The binder covers a mostly helical patch on bacterial ribosome-binding factor A. Two helical stretches, with a neighboring loop and a little of a strand, present leucines, isoleucines, alanines and glycines, interspersed with polar and charged side chains.

Target sequence: MESNRQKKISKILQQDLADILQGAARKGGLKGIIISVSKVSVTTDLSIAKVYLSVFPSGKADEILAGIKANTPLIKHEVSQRTKNQLRRTPNFMFFIDDSLDYIEKIDKSLKGIDNPINP

The binder is a nanobody (VHH), with binding loops CDR1, CDR2 and CDR3.

Starting sequence: EVQLVESGGGVVQPGRSLRLSCAASGFYRWFRAMHWVRQAPGKGLEWIGNIPMFDNIVYNPSLKSLVTISRDDSTNTLYLQMNSLRAEDTAIYYCARSLTLSTDPRLFDYWGKGTLVTVSS

Structure prediction before any mutation:
Amino acid sequence: MESNRQKKISKILQQDLADILQGAARKGGLKGIIISVSKVSVTTDLSIAKVYLSVFPSGKADEILAGIKANTPLIKHEVSQRTKNQLRRTPNFMFFIDDSLDYIEKIDKSLKGIDNPINP
Amino acid sequence: EVQLVESGGGVVQPGRSLRLSCAASGFYRWFRAMHWVRQAPGKGLEWIGNIPMFDNIVYNPSLKSLVTISRDDSTNTLYLQMNSLRAEDTAIYYCARSLTLSTDPRLFDYWGKGTLVTVSS
């Protein structure tokens, strides 16, 4: 059960991470790929934030997750700059894929027999 | 297909400046660090510097005052500006890519063919 402080920090981090990852994706030329932060869960001691990502199309998720993991120190630095007036210390991040949409997408494709092409 | 194509090498007089280019294609830049590496005749690889995901450029400390790395996102091109060139700067200059922030060239997954810079009178 999360405290009110954990909930507040989770919302701050979810918004900042979404903005940072969206900006980096645009700068890095990720056309036709959607990256979103579906959930952030902060531990009770506020030292770790578990970050759940949604990636569409799901076939790109592993590559994108690997890149985010490899760049975690830079991402933490960017978050700390944006939150320095709100948080004394930025939690350490752990990144995961939220694959609940991927499951629904696979069922929907199986029923329809259609792959969705990338739209610009 | 990943492609890294260096250009701008040639013969240049000592004390002059030279700008090298690396045209990159076939991958998403977002997750990748781009590196400059050089190899002088008869020597091992010397890492020059990189430009990672957020443009936090890192240089080899021994070369930091001599080089500038930049990137043009509109043309997907990495640059190496070299100033006050000396004979010991004669080398093949490579552009390389990595997924990680490591500066160990053994961990770079794609390399260009290189461009030769010769500093001589």

Residues are numbered sequentially along each chain, not by an antibody scheme. Nothing here is measured: all structures and outcomes are computed predictions. Each variant is made from the current lead and compared with it. The first lead is the starting design, which the model cannot place on the target with confidence.

## Variant 1: position 54

Against the target, the variant with F to R at position 54, in CDR2, is predicted to perform worse than the current lead. Neither design has a reliable pose, so contacts cannot explain the drop. The mutation, which trades an aromatic ring for a flexible, positively charged chain, is not kept.

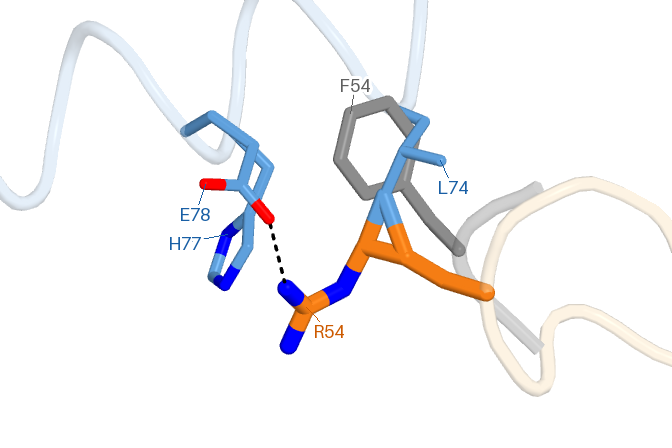
F to R at position 54 near target L74, H77 and E78, with the old binder laid onto the new pose, the old side chain gray, the new one orange and target residues blue. Here and below, any dashes link polar atoms that lie close in one sampled model; the description keeps to bonds found in a majority of the models.

## Variant 2: position 55

Taken on its own, D to K at position 55 appears to disfavor binding in the model. This reverses a CDR2 charge from negative to positive. With the pose uncertain before and after, no target partner can be assigned to either residue. D55 stays.

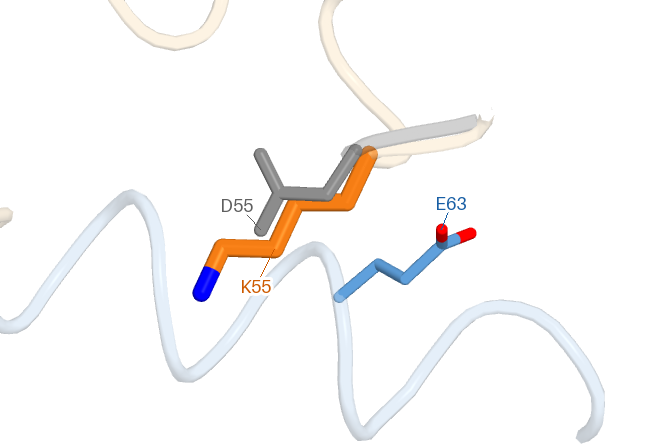
D to K at position 55 near target E63, with the old binder laid onto the new pose.

## Variant 3: position 54

Per the model, binding after F to E at position 54 moves downward relative to the current lead. There is still no dependable pose. Since both charges fare worse than phenylalanine, the loss of a hydrophobic side chain may matter more than the sign of the charge. F54 stays.

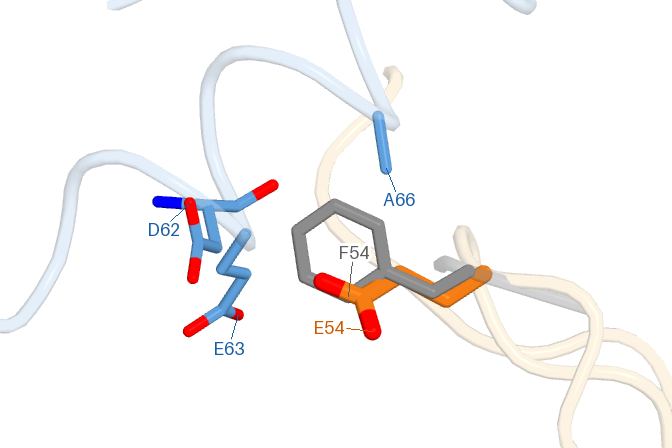
F to E at position 54 near target D62, E63 and A66, with the old binder laid onto the new pose.

## Variant 4: position 31

The variant with F to Q at position 31, in CDR1, is predicted to perform worse than the current lead. A polar amide replaces a nonpolar ring, but neither design docks clearly enough to show what that changes at the interface. The mutation is dropped.

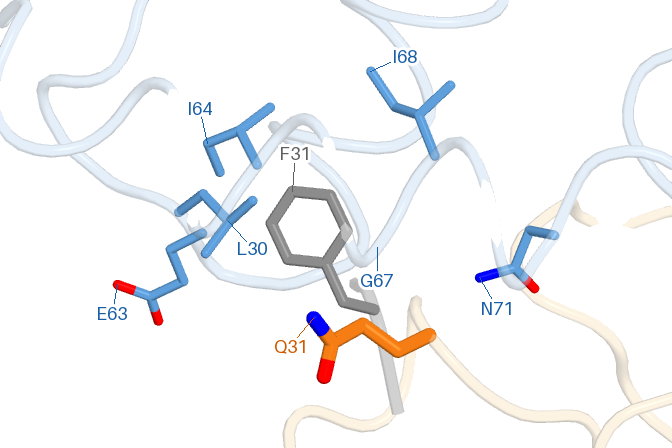
F to Q at position 31, with target L30, E63, I64, G67, I68 and N71.

## Variant 5: position 31

By itself, F to H at position 31 appears to disfavor predicted binding. Histidine keeps a flat ring but is smaller and more polar, which suggests that a ring alone is not enough. The unsettled poses offer no check on this, and F31 stays.

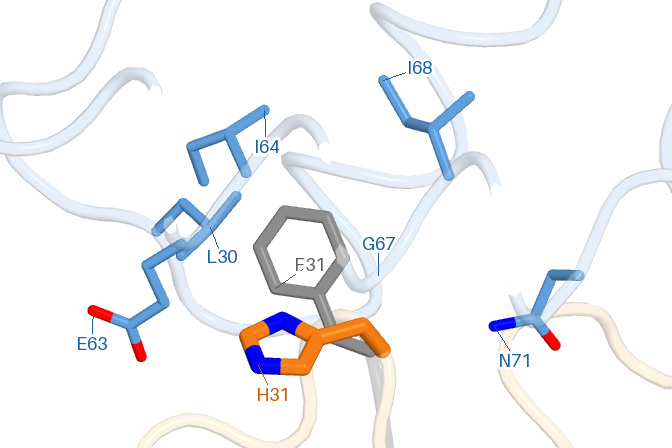
F to H at position 31, with target L30, E63, I64, G67, I68 and N71.

## Variant 6: positions 53 and 54

After M to Y at position 53 and F to V at position 54, modelled binding moves downward. CDR2 gains a ring at one position and loses one at the next. The placement remains uncertain, and the effects of the two mutations cannot be separated. Neither is kept.

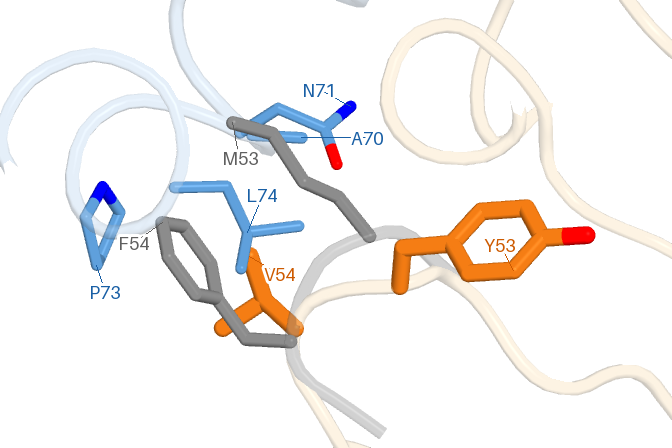
M to Y at position 53 and F to V at position 54 near target A70, N71, P73 and L74, with the old binder laid onto the new pose.

## Variant 7: position 31

Against the target, the variant with F to S at position 31 is expected to perform worse than the current lead. No trustworthy contacts are available, but serine, glutamine and histidine together suggest that polar replacements suit this position poorly. F31 is retained.

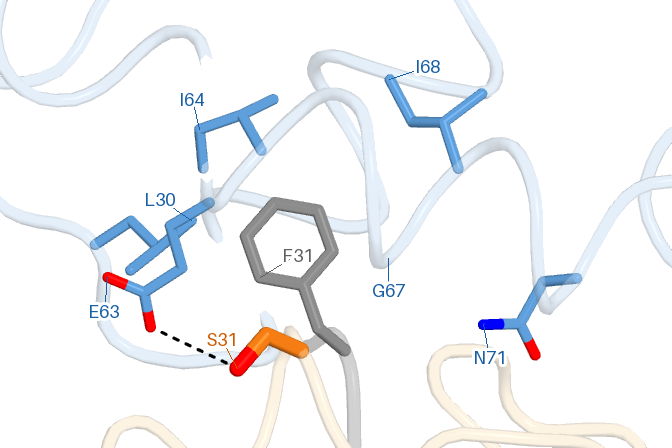
F to S at position 31, with target L30, E63, I64, G67, I68 and N71.

## Variant 8: position 54

Taken on its own, F to M at position 54 appears to be binding-neutral in the model. The pose is again unresolved. Methionine matches phenylalanine where charged residues do not, so hydrophobic bulk may count for more than aromaticity. The current lead is unchanged.

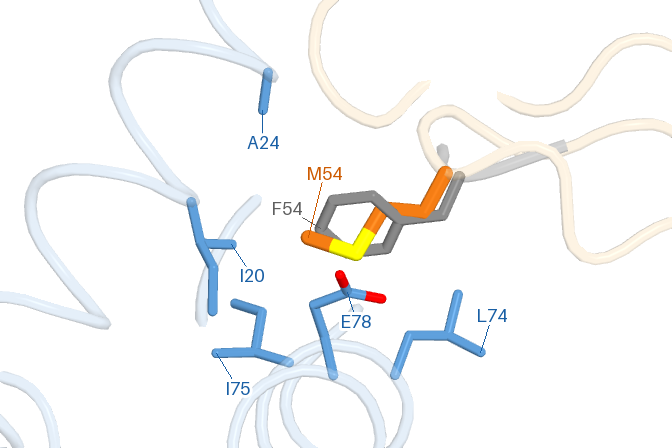
F to M at position 54, with target I20, A24, L74, I75 and E78.

## Variant 9: position 30

Per the model, binding after W to R at position 30, in CDR1, moves upward. The binder, previously without a clear placement, now takes a defined pose with R30 lying against target A24, K27 and G28. A flexible arginine may follow this helix surface more easily than a broad, rigid tryptophan. This variant becomes the current lead.

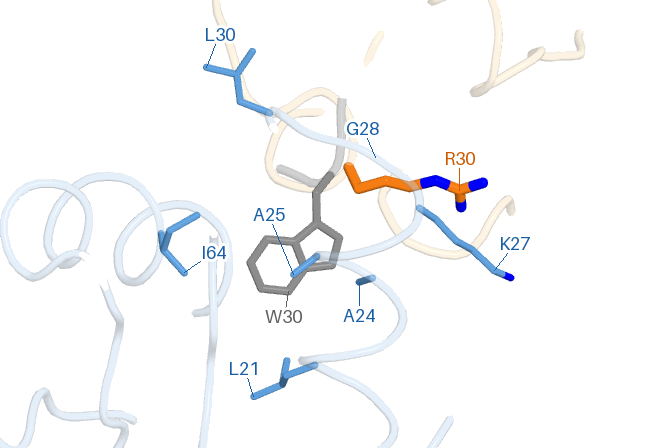
W to R at position 30, with target residues including A24, A25, K27 and G28.

## Variant 10: position 52

The variant with P to A at position 52, in CDR2, is predicted to perform better than the current lead. Proline rests against target L74, whereas alanine only grazes N71 and L74. Binder R32 also loses its hydrogen bond to the backbone of target E63. These thinner contacts do not explain the gain, though removing proline's backbone constraint may let the loop settle more comfortably. A52 is carried forward.

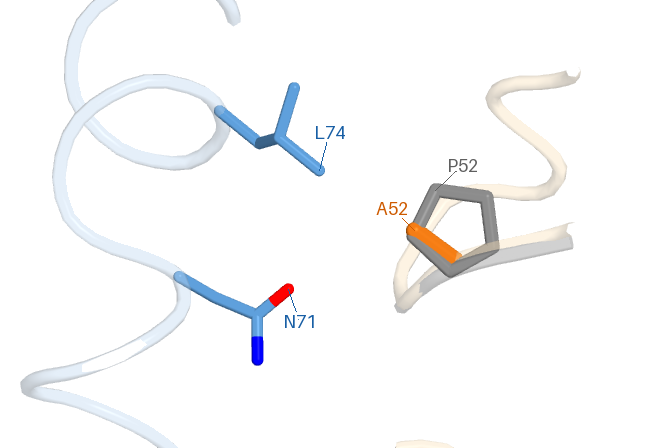
P to A at position 52, with target N71 and L74.

## Variant 11: position 32

On its own, R to F at position 32, in CDR1, appears to strongly disfavor predicted binding. Arginine brushes target E63 and G67, while phenylalanine packs against E63. Elsewhere, the backbones of binder F31 and M53 gain hydrogen bonds to target N71, and binder L101 meets target P73, but binder L99 leaves target A66 and A70. This mix of gains and losses does not readily account for so large a drop. The current lead stands.

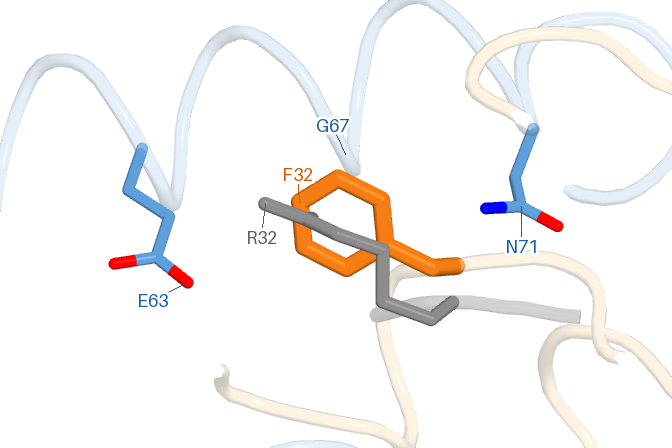
R to F at position 32, with target E63, G67 and N71.

## Variant 12: position 31

After F to Y at position 31, computed binding moves sharply downward. In the current lead, F31 nestles among target A24, A25, I35, I64, G67 and I68; with tyrosine, the binder no longer has a reliable pose. This nonpolar pocket probably offers neither room nor a partner for the added hydroxyl. Its character also fits the earlier results with polar residues, and F31 stays.

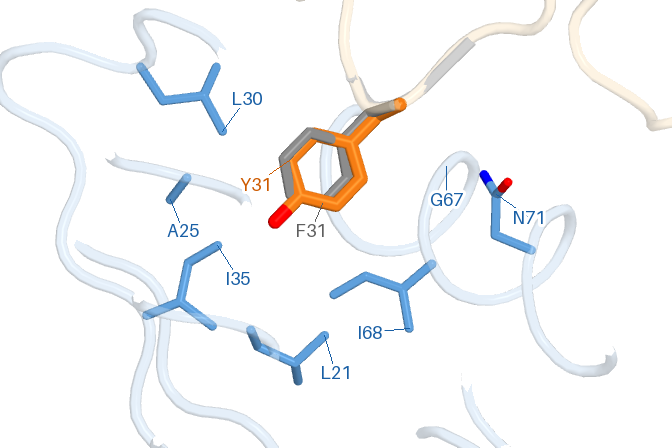
F to Y at position 31, with target L21, A25, L30, I35, G67, I68 and N71.

## Variant 13: position 100

Against the target, the variant with T to V at position 100, in CDR3, is predicted to perform worse than the current lead. Both side chains make only glancing contact with target A70, so the interface gives no explanation. Valine puts a methyl in place of threonine's hydroxyl, which might help shape the loop or favor contact with water. T100 stays.

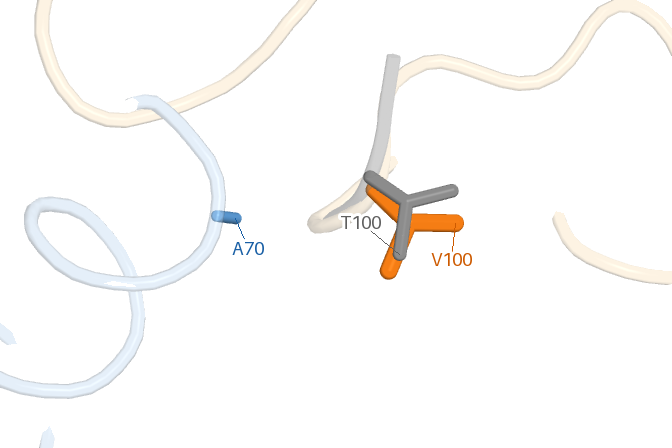
T to V at position 100, with target A70.

## Variant 14: positions 53 and 101

Taken together, M to N at position 53 and L to Y at position 101 appear to strongly disfavor binding in the model. In the current lead, M53 in CDR2 sits against target N71 and I75, and L101 in CDR3 against target L74. The variant cannot be placed with confidence. Both mutations bring polar groups toward a largely hydrophobic surface, a plausible cost, but neither can be singled out. Both are dropped.

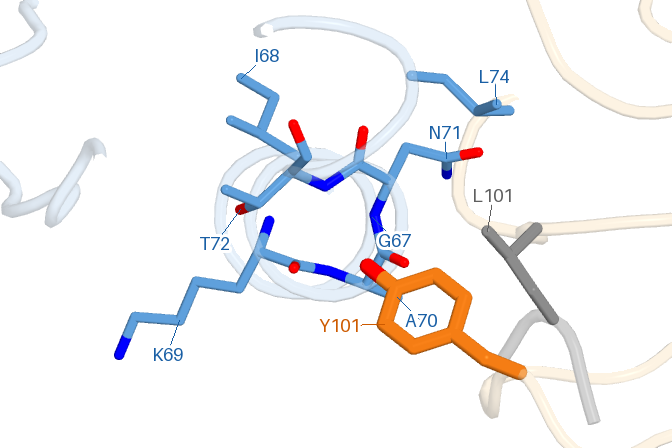
L to Y at position 101 near target residues including A70, N71 and L74, with the variant laid onto the earlier design's pose.

## Variant 15: position 56

Per the model, binding after N to F at position 56, in CDR2, moves steeply downward. Both residues lean on target L74. Binder R32 gains a salt bridge to target E63, while the binder's framework residue D73 parts from target K27, and its L99 from target A70. The larger ring may nudge the whole binder out of position, although these shifts do not clearly explain the size of the effect. N56 stays.

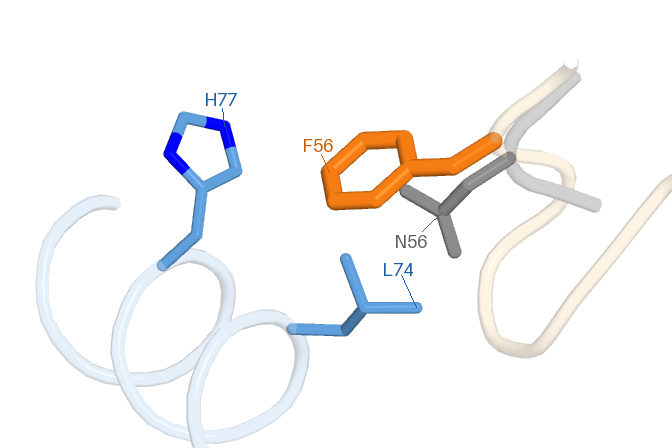
N to F at position 56, with target L74 and H77.

## Variant 16: position 99

The variant with L to Q at position 99, in CDR3, is expected to perform worse than the current lead. Leucine covers target A66 and A70, whereas glutamine only skims A70, and binder D73 loses its packing against target K27. In this pose, the alanine methyl groups probably suit a hydrocarbon side chain better than an amide. L99 is retained.

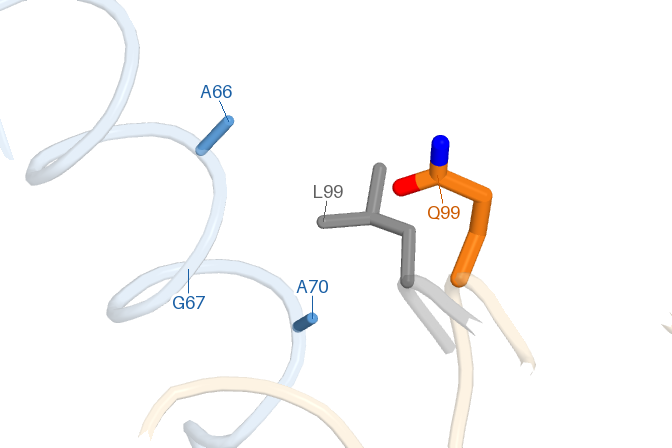
L to Q at position 99, with target A66, G67 and A70.

## Variant 17: position 33

Taken on its own, A to P at position 33, in CDR1, appears to favor predicted binding. Alanine has no consistent target contact, while proline rests on target A70. The backbones of binder F31 and M53 gain hydrogen bonds to target N71, and binder L101 reaches target P73. In exchange, binder L99 leaves target A66 and A70, and binder D73 leaves target K27.

Much the same rearrangement accompanies the large drop in variant 11, so it is unlikely to explain the gain by itself. Proline's own packing, or its stiffening of the loop, may make the difference. This variant becomes the current lead.

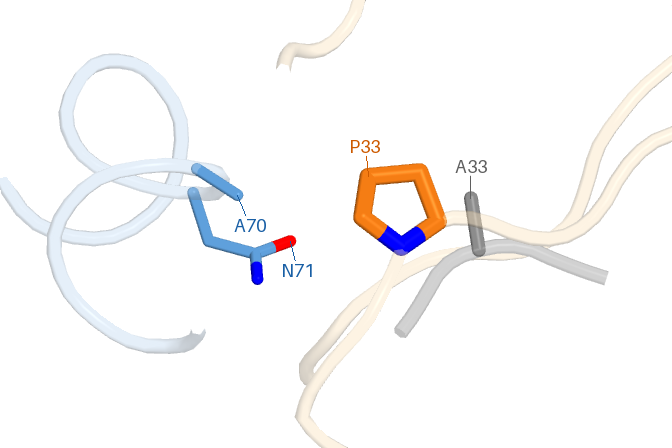
A to P at position 33, with target A70 and N71.

## Variant 18: positions 29 and 32

After R to I at position 29 and R to F at position 32, both in CDR1, modelled binding moves upward. Position 29 makes no lasting target contact with either side chain. R32 only brushes target A66, G67 and N71, whereas F32 lies against E63, A66 and G67, where the small alanine and glycine may leave room for a flat ring. Binder Y28, F31 and M53 lose packing with target I64, I68 and A24, respectively.

The same mutation at position 32 fares far worse in variant 11. It now comes with both P33 and I29, and either could account for the difference, so neither new mutation earns the credit alone. Both are carried forward.

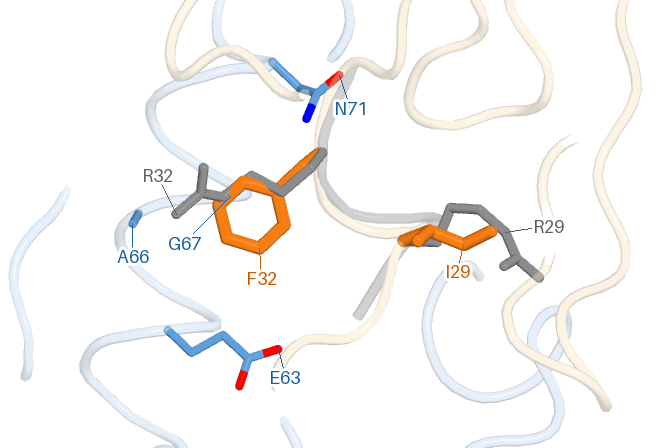
R to I at position 29 and R to F at position 32, with target E63, A66, G67 and N71.

## The resulting design

Variant 18 is the best design overall, with a confidently modelled interface and far better predicted binding than the start. It carries R to I at position 29, W to R at position 30, R to F at position 32, A to P at position 33 and P to A at position 52.

Final sequence: EVQLVESGGGVVQPGRSLRLSCAASGFYIRFFPMHWVRQAPGKGLEWIGNIAMFDNIVYNPSLKSLVTISRDDSTNTLYLQMNSLRAEDTAIYYCARSLTLSTDPRLFDYWGKGTLVTVSS

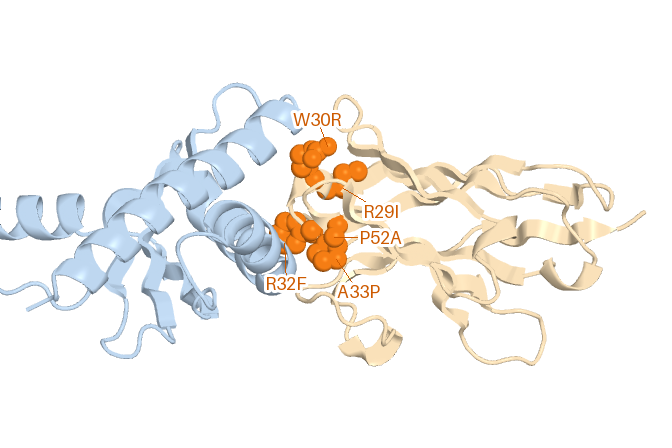
The whole final complex, with the target pale blue, the binder pale orange and side chains that differ from the start as orange spheres.

## What the target wants from a binder

The predictions favor a largely hydrophobic interface carried by CDR1 and CDR2. At binder position 31, phenylalanine outperforms every replacement tried, and in the final pose it sits among target A25, L30, I35 and I64. Position 54 appears to need a large nonpolar side chain for target I20, L74, I75 and E78, with methionine matching phenylalanine in the starting design. Binder M53 and L101 extend this packing across target P73, L74 and I75.

Polar contacts complete the modelled interface. Target N71 forms hydrogen bonds with the backbones of binder F31 and M53, and target E63 with the backbone of binder Y28. Binder D55 forms a salt bridge with target K27, which fits the preference for aspartate over lysine there. The model also favors arginine at binder position 30, proline at 33 and alanine at 52. It favors phenylalanine at 32 only in the design that also has I29 and P33.

The predictions argue against polar groups at binder position 31, even a single hydroxyl, against either charge at 54, and against a bulky ring at 56. They also disfavor glutamine at 99, valine at 100, and asparagine at 53 paired with tyrosine at 101. Added hydrophobicity is therefore not favored everywhere, and even a lightly contacting side chain can matter to predicted binding.